# Design review: a minibinder for the reductase of p-hydroxyphenylacetate 3-hydroxylase

The target was the reductase component of a bacterial p-hydroxyphenylacetate 3-hydroxylase, possibly a single domain of it.

Target sequence: MSESSVVGAIELDAQRHFRSTLAMFATGVAVITAPREEGAPVGITVASFNSVSLDPPLILFSVDRRCHSLGDLCATPRYAVNVLAEAQQDISNRFARANSGKWDGIDAGSHDASHVLLPDALATFECEPYAQHDGGDHVIFIGRVVRHQSRQDGRPLIFFGGKYRALDASPAAA

Starting minibinder, 72 residues: SNAEDFQEIVDDLRQIGPGSELSDEEMMEIARELAAQIPDPKSREKVIEGLKIVIEGGFSDEAIEEGLRKAN

The predicted pose of the binder on its target:
Amino acid sequence: MSESSVVGAIELDAQRHFRSTLAMFATGVAVITAPREEGAPVGITVASFNSVSLDPPLILFSVDRRCHSLGDLCATPRYAVNVLAEAQQDISNRFARANSGKWDGIDAGSHDASHVLLPDALATFECEPYAQHDGGDHVIFIGRVVRHQSRQDGRPLIFFGGKYRALDASPAAA
Amino acid sequence: SNAEDFQEIVDDLRQIGPGSELSDEEMMEIARELAAQIPDPKSREKVIEGLKIVIEGGFSDEAIEEGLRKAN
Repeated sequence: MSESSVVGAIELDAQRHFRSTLAMFATGVAVITAPREEGAPVGITVASFNSVSLDPPLILFSVDRRCHSLGDLCATPRYAVNVLAEAQQDISNRFARANSGKWDGIDAGSHDASHVLLPDALATFECEPYAQHDGGDHVIFIGRVVRHQSRQDGRPLIFFGGKYRALDASPAAA
Repeated sequence: SNAEDFQEIVDDLRQIGPGSELSDEEMMEIARELAAQIPDPKSREKVIEGLKIVIEGGFSDEAIEEGLRKAN
């Protein structure tokens, strides 16, 4: 085994340990969507969505530099964040991977044809690019929210410990 | 045990997936690297076969259940 291969194995093990620690932070799940001039829209599952600012209204997410759609996402004049509901685990799995046909059977909508939105999402944030920052092996995207909506009758898809979870039916303050 | 090793690797691969948009082939390469730490070659082979089922099945609940059966 070469020195390069041994160094790679040590780095992989350290990253595995770091990821296991990161996995202890429970998150929602979102899909980033954006139009393309040709072909199917951009669609990328993220677990990195977070709020940034109320004035101006800003959100963030990050995307791995290995992501096949990264170039299109960096160049787009508009994208949306689609916060997933509990029933959308299959959507989460589908958009986490590079595969052909991931939009098959999905009726992507838009209020004014400017943004691509997923049906049945718990919440949507329609964004214009605000900033992009180097995040090491990721790119950090900050979006300025130009429209948002949510629904009251949904339950969130939760991600914790590398697994999808659901909220407990019992009130936390009982 | 094979079940514990399998599940830990599945959870780790699922942690890698969001934001990465990796292909099945790229994901299998990572899976084999993670499984290489399993010392028993027969156990390692069973776990890898189970992980292939999970990856090819898109990490569906059904694929994970089938992959676990294969790993055991």

The site on the target included a helix bearing L12, R16 and R19, strands carrying T45, D64, F159 and Y164, a loop around H68, and the stretch from Q89 to K102. All structures and changes in binding described here were predicted rather than measured.

A script chose the mutations, and each candidate was compared with the parent sequence, the best design up to that point. Mutations always refer to the binder.

## 1. D11E+E26A

In the binder's first helix, D11 lay against target G162 and formed a salt bridge with K163. In the second, E26 hydrogen-bonded to target H68. The candidate scored far below the parent sequence and was dropped.

E11 kept the salt bridge but left G162, and A26 had no steady partner. Binder E21 and D61 also lost hydrogen bonds to target H68 and Q89, respectively. A looser hold on H68 may have contributed, though neither mutation was isolated.

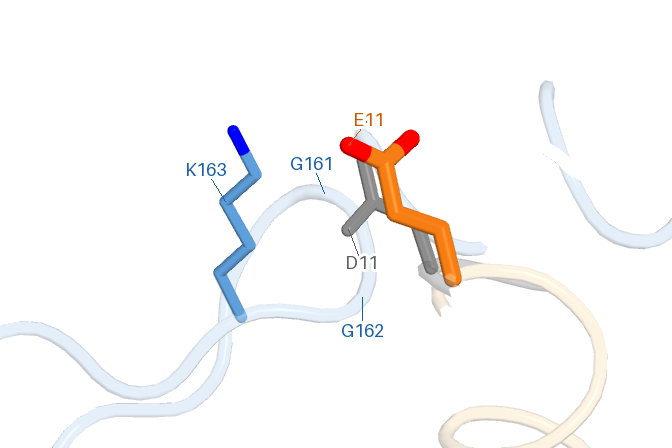
D11E beside target G161, G162 and K163, with the old side chain gray, the new one orange and the target residues blue. Here and below, any dashes link polar atoms that lie close in one sampled model; the description keeps to bonds found in a majority of the models.

## 2. R14Q+G17R

Further along the first helix, R14 rested on target F159, G162 and Y164, while G17 only grazed target A96. This pair was predicted to stabilize the complex, and both mutations entered the parent sequence.

Q14 retained only G162. R17 packed against A96 and hydrogen-bonded to the side chain and backbone of target N93. Binder E56 gained a backbone bond to target R97, while binder E21 lost one to A96. Arginine's reach and hydrogen-bond donors offered a plausible explanation, although Q14 may also have helped.

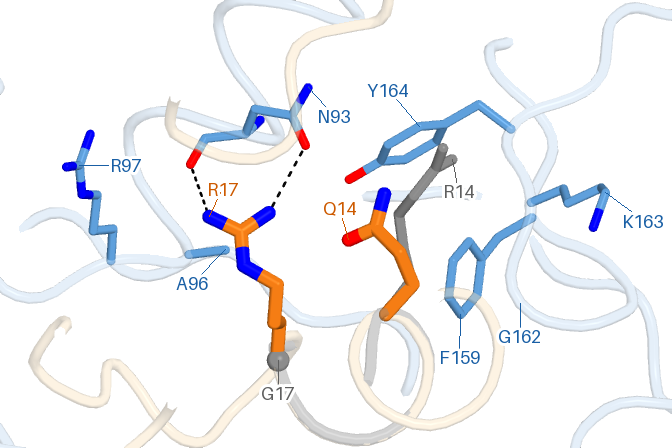
R14Q and G17R with target N93, A96, F159, G162 and Y164.

## 3. D12E+P18G+E33D

Binder D12 formed salt bridges with target R16 and R19. P18, in the following loop, sat on target T45, V46, A47 and F159, and binder E33 brushed target L12. Predicted binding was about the same, so the parent sequence stayed.

E12 kept both bridges, D33 remained peripheral, and G18 gave up nearly all of proline's packing. New contacts from binder D11 and Q15 to target G162, and from Q15 to the R19 backbone, may have compensated.

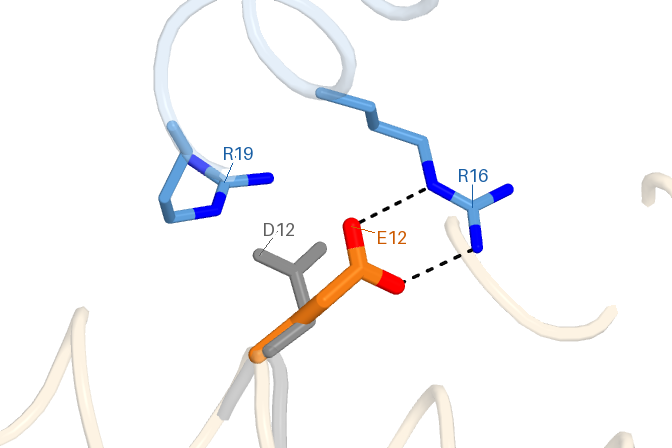
D12E next to target R16 and R19.

## 4. S23T+G57N

The binder's loop residue S23 lay at the fringe of target H68 and A98, and G57, in the third helix, scarcely reached target R97. The candidate scored about level with the parent sequence and was not kept.

T23 packed against H68, while N57 stayed marginal. Both positions were probably too peripheral for these modest changes to matter.

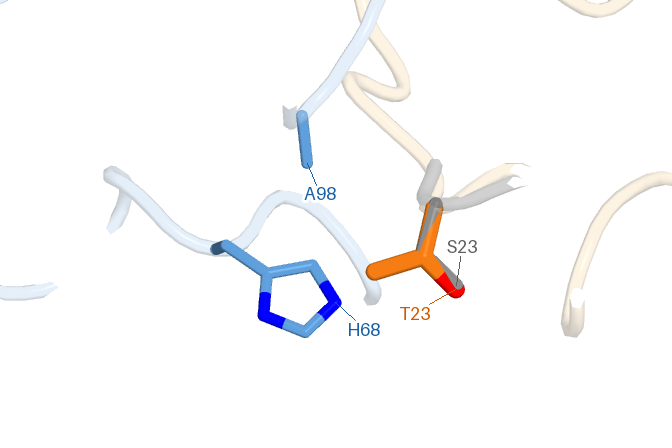
S23T near target H68 and A98.

## 5. D11T+Q37S

Binder D11 paired with the charge of target K163, and Q37, in the second helix, hydrogen-bonded to target R16. Replacing them left predicted stability essentially unchanged, and the parent sequence was retained.

Both interactions faded to glancing contacts, and binder P18 came off target T45. The salt bridge and hydrogen bond thus seemed dispensable, perhaps because water competes well for such polar groups.

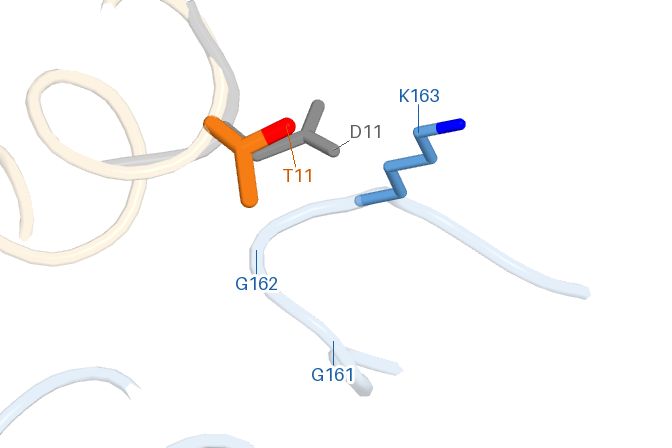
D11T alongside target G161, G162 and K163.

## 6. A3E+D11E+R17Q

Binder A3 had no steady contact, D11 bridged to target K163, and R17 engaged target N93 and A96. The candidate was predicted to bind more weakly and was set aside.

E3 found no partner and E11 kept the bridge. Q17 stayed on A96 but traded the N93 bonds for one to target R97, while binder E56 lost its bond to R97. Losing N93 was a likely cost, though the accompanying mutations could not be excluded.

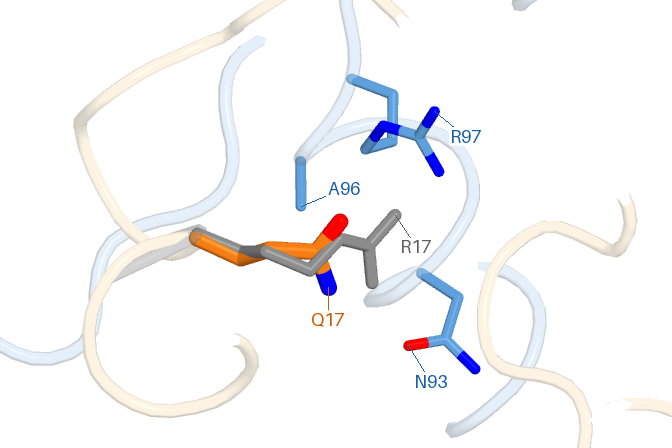
R17Q among target N93, A96 and R97.

## 7. D12E+P18N+G19L

Binder D12 paired with target R16 and R19, and P18 covered the patch around target V46 and F159. Binder G19 made backbone-to-backbone hydrogen bonds with target T45 and D64. Together the mutations were predicted to destabilize the complex greatly, and none was kept.

L19 lost both backbone bonds, binder S20 lost its bond to target C67, and E12 bridged only to R16. N18 gained hydrogen bonds to target A47 and Y164. Leucine's bulk probably kept the loop from lying as close as glycine had allowed.

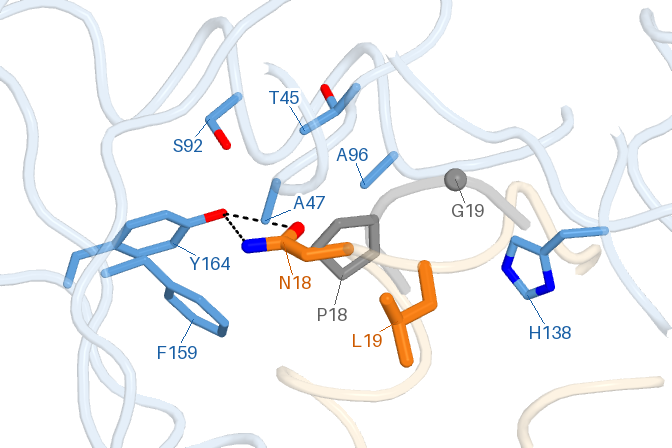
P18N and G19L with target T45, A47, H138, F159 and Y164.

## 8. I9V+E33D

Binder I9 and E33 made only faint contact with target R16 and L12, respectively. Shortening both made no appreciable difference to predicted binding, and the parent sequence stood.

V9 and D33 remained equally marginal, as might be expected of conservative changes at the rim of an interface.

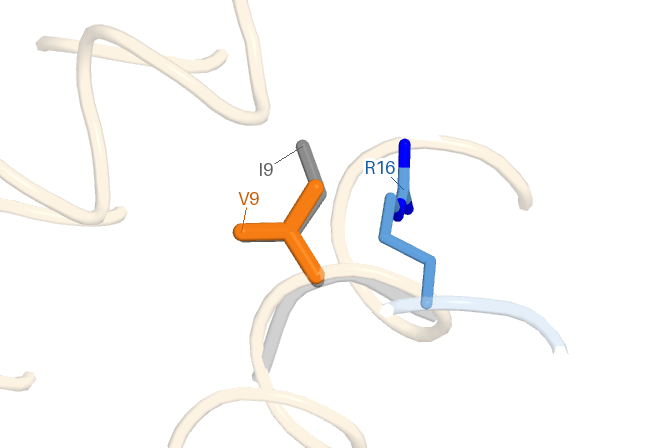
I9V near target R16.

## 9. D12N+G19F+L22E

Binder D12 bridged to target R16 and R19, and G19 bonded to the backbone of target T45 and D64. Binder L22 leaned on target R66 and shared a backbone bond with A98. This combination scored far below the parent sequence and was discarded.

The binder could not be placed reliably, so no contacts explained the result. Crowding by a ring at position 19 was plausible, but the two charge changes may also have mattered.

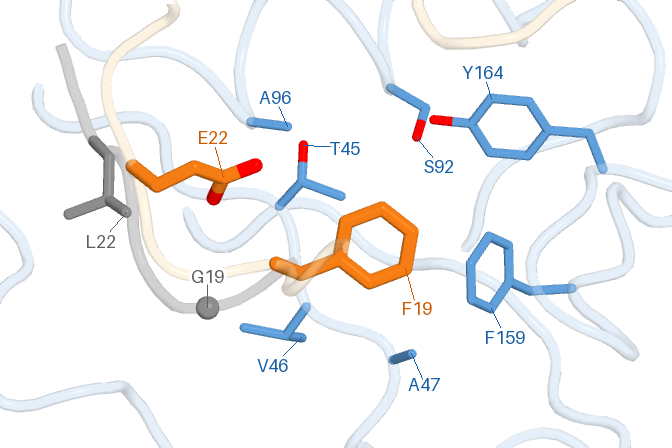
G19F and L22E with target T45, V46, A47, A96 and F159.

## 10. Q7H+Q14F+E21R

Binder Q7 skimmed target K163, and Q14 touched target G162. The binder's loop residue E21 packed against target C67 and A98, hydrogen-bonded to H68 and S69, and formed a salt bridge with K102. Much weaker binding was predicted, leaving the parent sequence in place.

No dependable arrangement of the complex emerged. Backbone amides and a lysine suit a carboxylate, so the charge reversal at position 21 was the leading suspect.

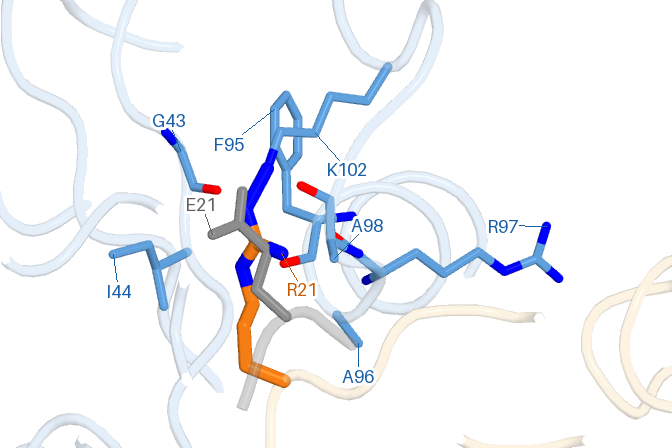
E21R amid target I44, A96, A98 and K102.

## 11. Q15E+R17F

In the first helix, Q15 lay against target A23 and F159, and R17 held target N93 and A96. The pair was predicted to destabilize the complex severely and was not adopted.

The modelled placement was too uncertain to read. Phenylalanine cannot supply arginine's hydrogen bonds, which suggested one cause, but this candidate could not separate the two mutations.

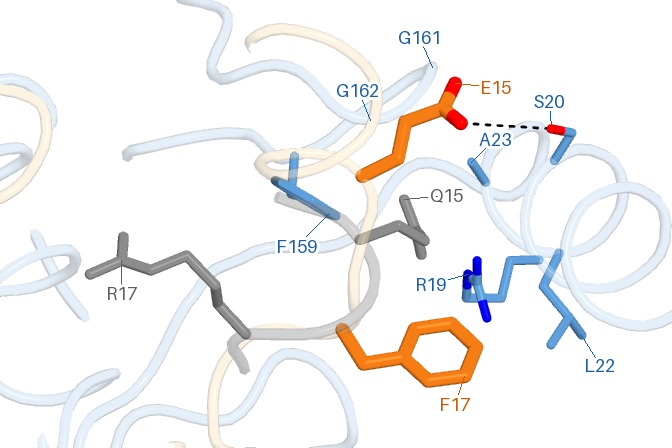
Q15E and R17F with target R19, A23, F159 and G162.

## 12. E21V+F59R

Binder E21 joined the target's H68 loop to K102, while F59, in a later binder loop, bonded through its backbone to target N93. The candidate scored far below the parent sequence and went no further.

Its binding geometry was unresolved. Valine can reproduce neither glutamate's side-chain hydrogen bonds nor its salt bridge, a likely penalty whatever F59R contributed.

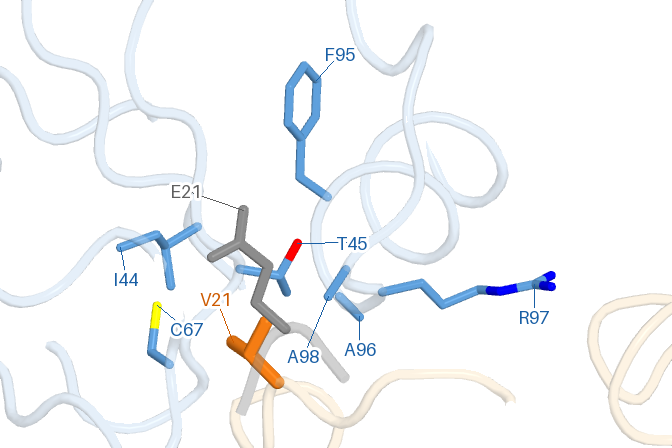
E21V with target I44, T45, C67 and A98.

## 13. D11Y+R17E+D61T

Binder D11 paired with target K163, R17 bonded to target N93, and D61, in the fourth helix, hydrogen-bonded to target Q89. The triple mutant was predicted to bind far more weakly and was rejected.

No trustworthy contacts were available. Glutamate at position 17 would remove hydrogen-bond donors from beside N93, which may have accounted for part of the loss.

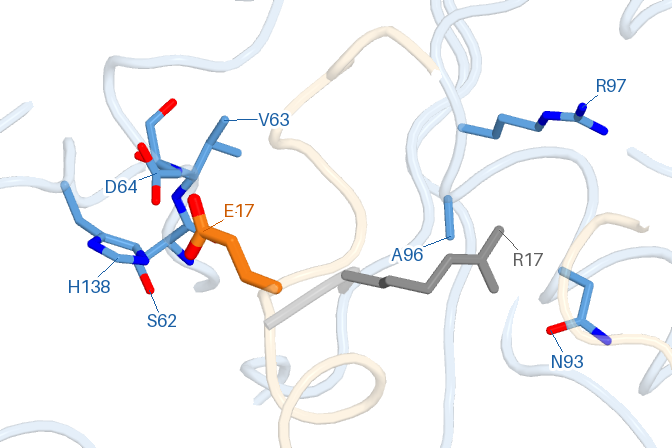
R17E, laid onto the parent's pose, with target N93, A96 and R97.

## 14. L22Q+G58W+D61T

Binder L22 contacted target R66 and A98, the loop residue G58 grazed target N93 and R97, and D61 bonded to target Q89. A large destabilization was predicted, so the parent sequence remained.

Q22 kept its backbone bond to A98 but left R66, T61 lost the Q89 bond, and binder P18 slipped off target T45. W58 packed against target R94, R97 and N99 and made a backbone bond to N93. Those additions apparently failed to offset the losses, or themselves strained the fit.

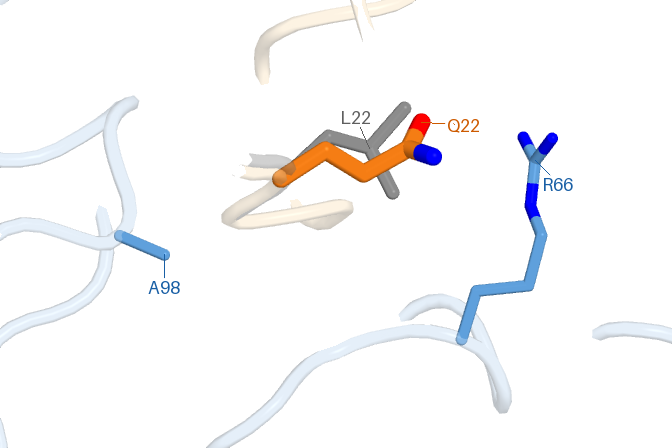
L22Q beside target R66 and A98.

## 15. D11Q+E21F

Binder D11 and E21 formed salt bridges with target K163 and K102, respectively, and E21 also bonded to target H68 and S69. The candidate scored far below the parent sequence and was dropped.

The complex could not be modelled with confidence. Since candidate 5 had tolerated losing the D11 bridge, the likelier cause was an aromatic ring in the polar niche of E21.

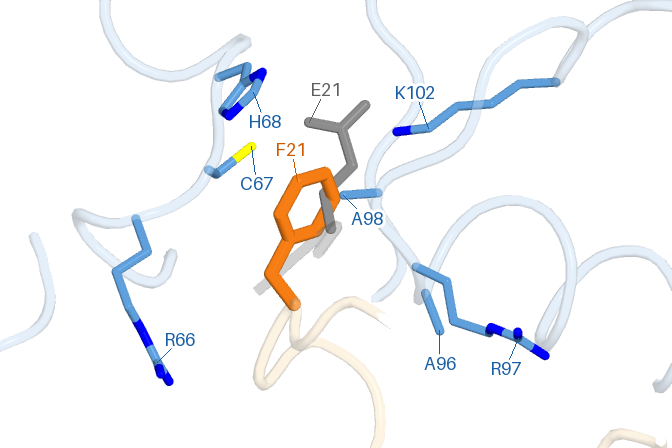
E21F among target C67, H68, A98 and K102.

## 16. G19N+E26H+Q37W

Binder G19 bonded to the backbone of target T45 and D64, while binder E26 and Q37 hydrogen-bonded to target H68 and R16, respectively. The candidate was predicted to bind more weakly and was not carried forward.

N19 preserved the backbone bonds and added contacts with target V46, A47 and S48. H26 lost H68, and W37 shifted to target D13. Binder Q15, P18 and S20 also lost contacts, suggesting that the new side chain disturbed the loop, although the missing H68 bond could also have been responsible.

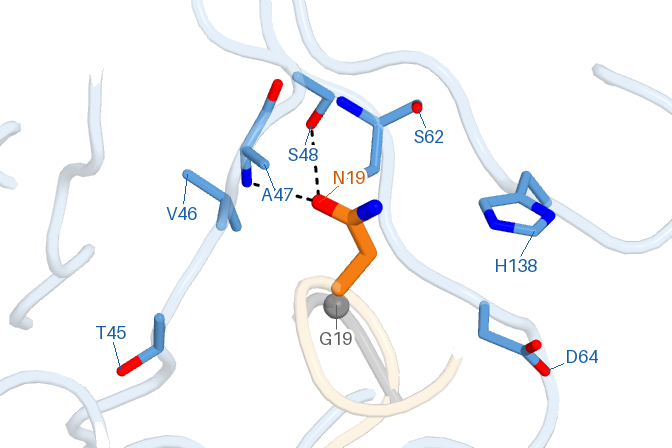
G19N with target T45, V46, A47, S48 and D64.

## 17. Q15E+P18M+L34F

Binder Q15 rested on target A23 and F159, P18 on target T45, V46, A47 and F159, and L34, in the second helix, on target R16. This candidate was predicted to bind more tightly and became the parent sequence.

E15 added contacts with target R19 and G162, including a hydrogen bond to the G162 backbone. M18 exchanged V46 for target Y164, and F34 spanned target L12 and R16. Fuller nonpolar packing was a plausible reason, though no mutation was isolated. The presence of Q15E here also pointed toward R17F as the problem in candidate 11.

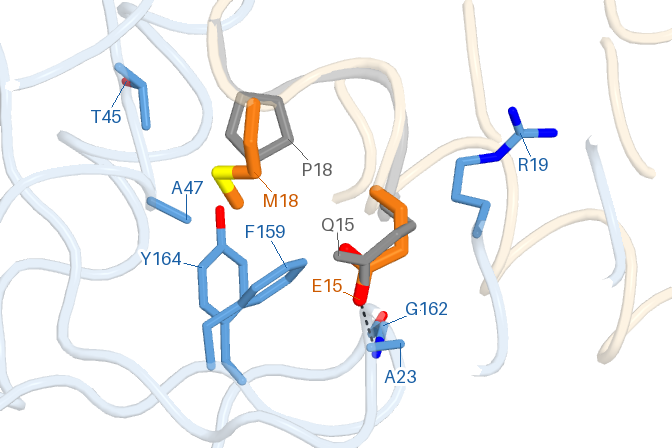
P18M and Q15E with target R19, T45, F159, G162 and Y164.

## 18. E15Q+Q37N

Binder E15 packed against target R19, A23, F159 and G162 and bonded to the G162 backbone, while Q37 bonded to target R16. The candidate scored on a par with the parent sequence, which was kept.

Q15 preserved the packing without the hydrogen bond, and N37 bonded to target D13 instead. Unless the two changes cancelled, the charge at position 15 mattered little, making P18M, L34F or both the likelier source of the preceding gain.

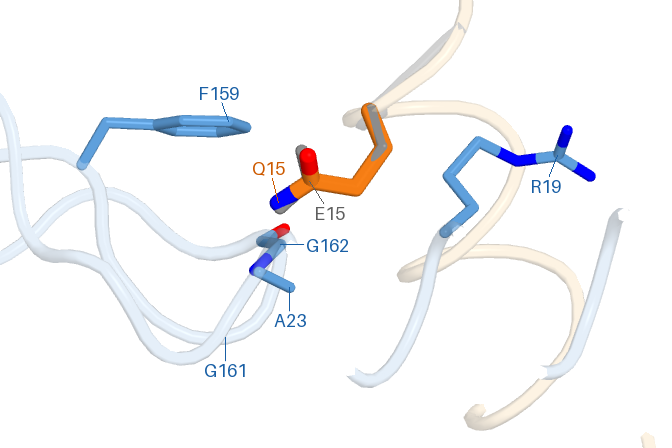
E15Q beside target R19, A23, F159 and G162.

## The resulting design and what the target favored

Candidate 17 was the best overall. It carried R14Q+Q15E+G17R+P18M+L34F, scored far above the starting design and had a confidently predicted interface.

Final sequence: SNAEDFQEIVDDLQEIRMGSELSDEEMMEIAREFAAQIPDPKSREKVIEGLKIVIEGGFSDEAIEEGLRKAN

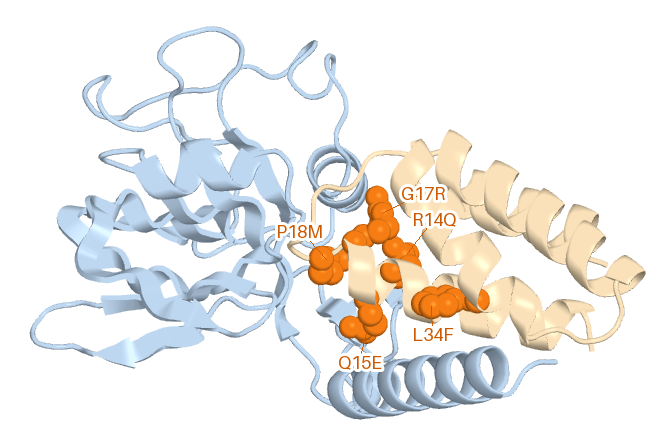
The whole final complex, with the target pale blue, the binder pale orange and side chains that differ from the start as orange spheres.

The predictions favored an interface built on binder positions 17 to 22. Arginine suited position 17, where it donated hydrogen bonds to target N93. Glycine at 19 appeared to let the backbone lie against target T45 and D64, and glutamate at 21 matched target H68, S69 and K102. Every candidate that replaced one of these three residues scored below its parent, though always with other mutations present.

Around this core, the predictions favored nonpolar side chains: methionine at 18 against target F159 and Y164, leucine at 22 against target R66, and phenylalanine at 34 over target L12 and R16. Position 15 accepted glutamate or glutamine. The better-scoring designs also kept an acid at 12 facing target R16 and R19, glutamate at 26 for target H68, and aspartate at 61 for target Q89. Modest changes at binder positions 9, 23, 33, 37 and 57 were tolerated, as was threonine at 11.

The predictions argued against adding a side chain at 19, giving up arginine at 17, or placing a hydrophobic or positive residue at 21. They also disfavored candidates that gained new contacts while losing the central loop's backbone bonds to target T45, D64 or C67.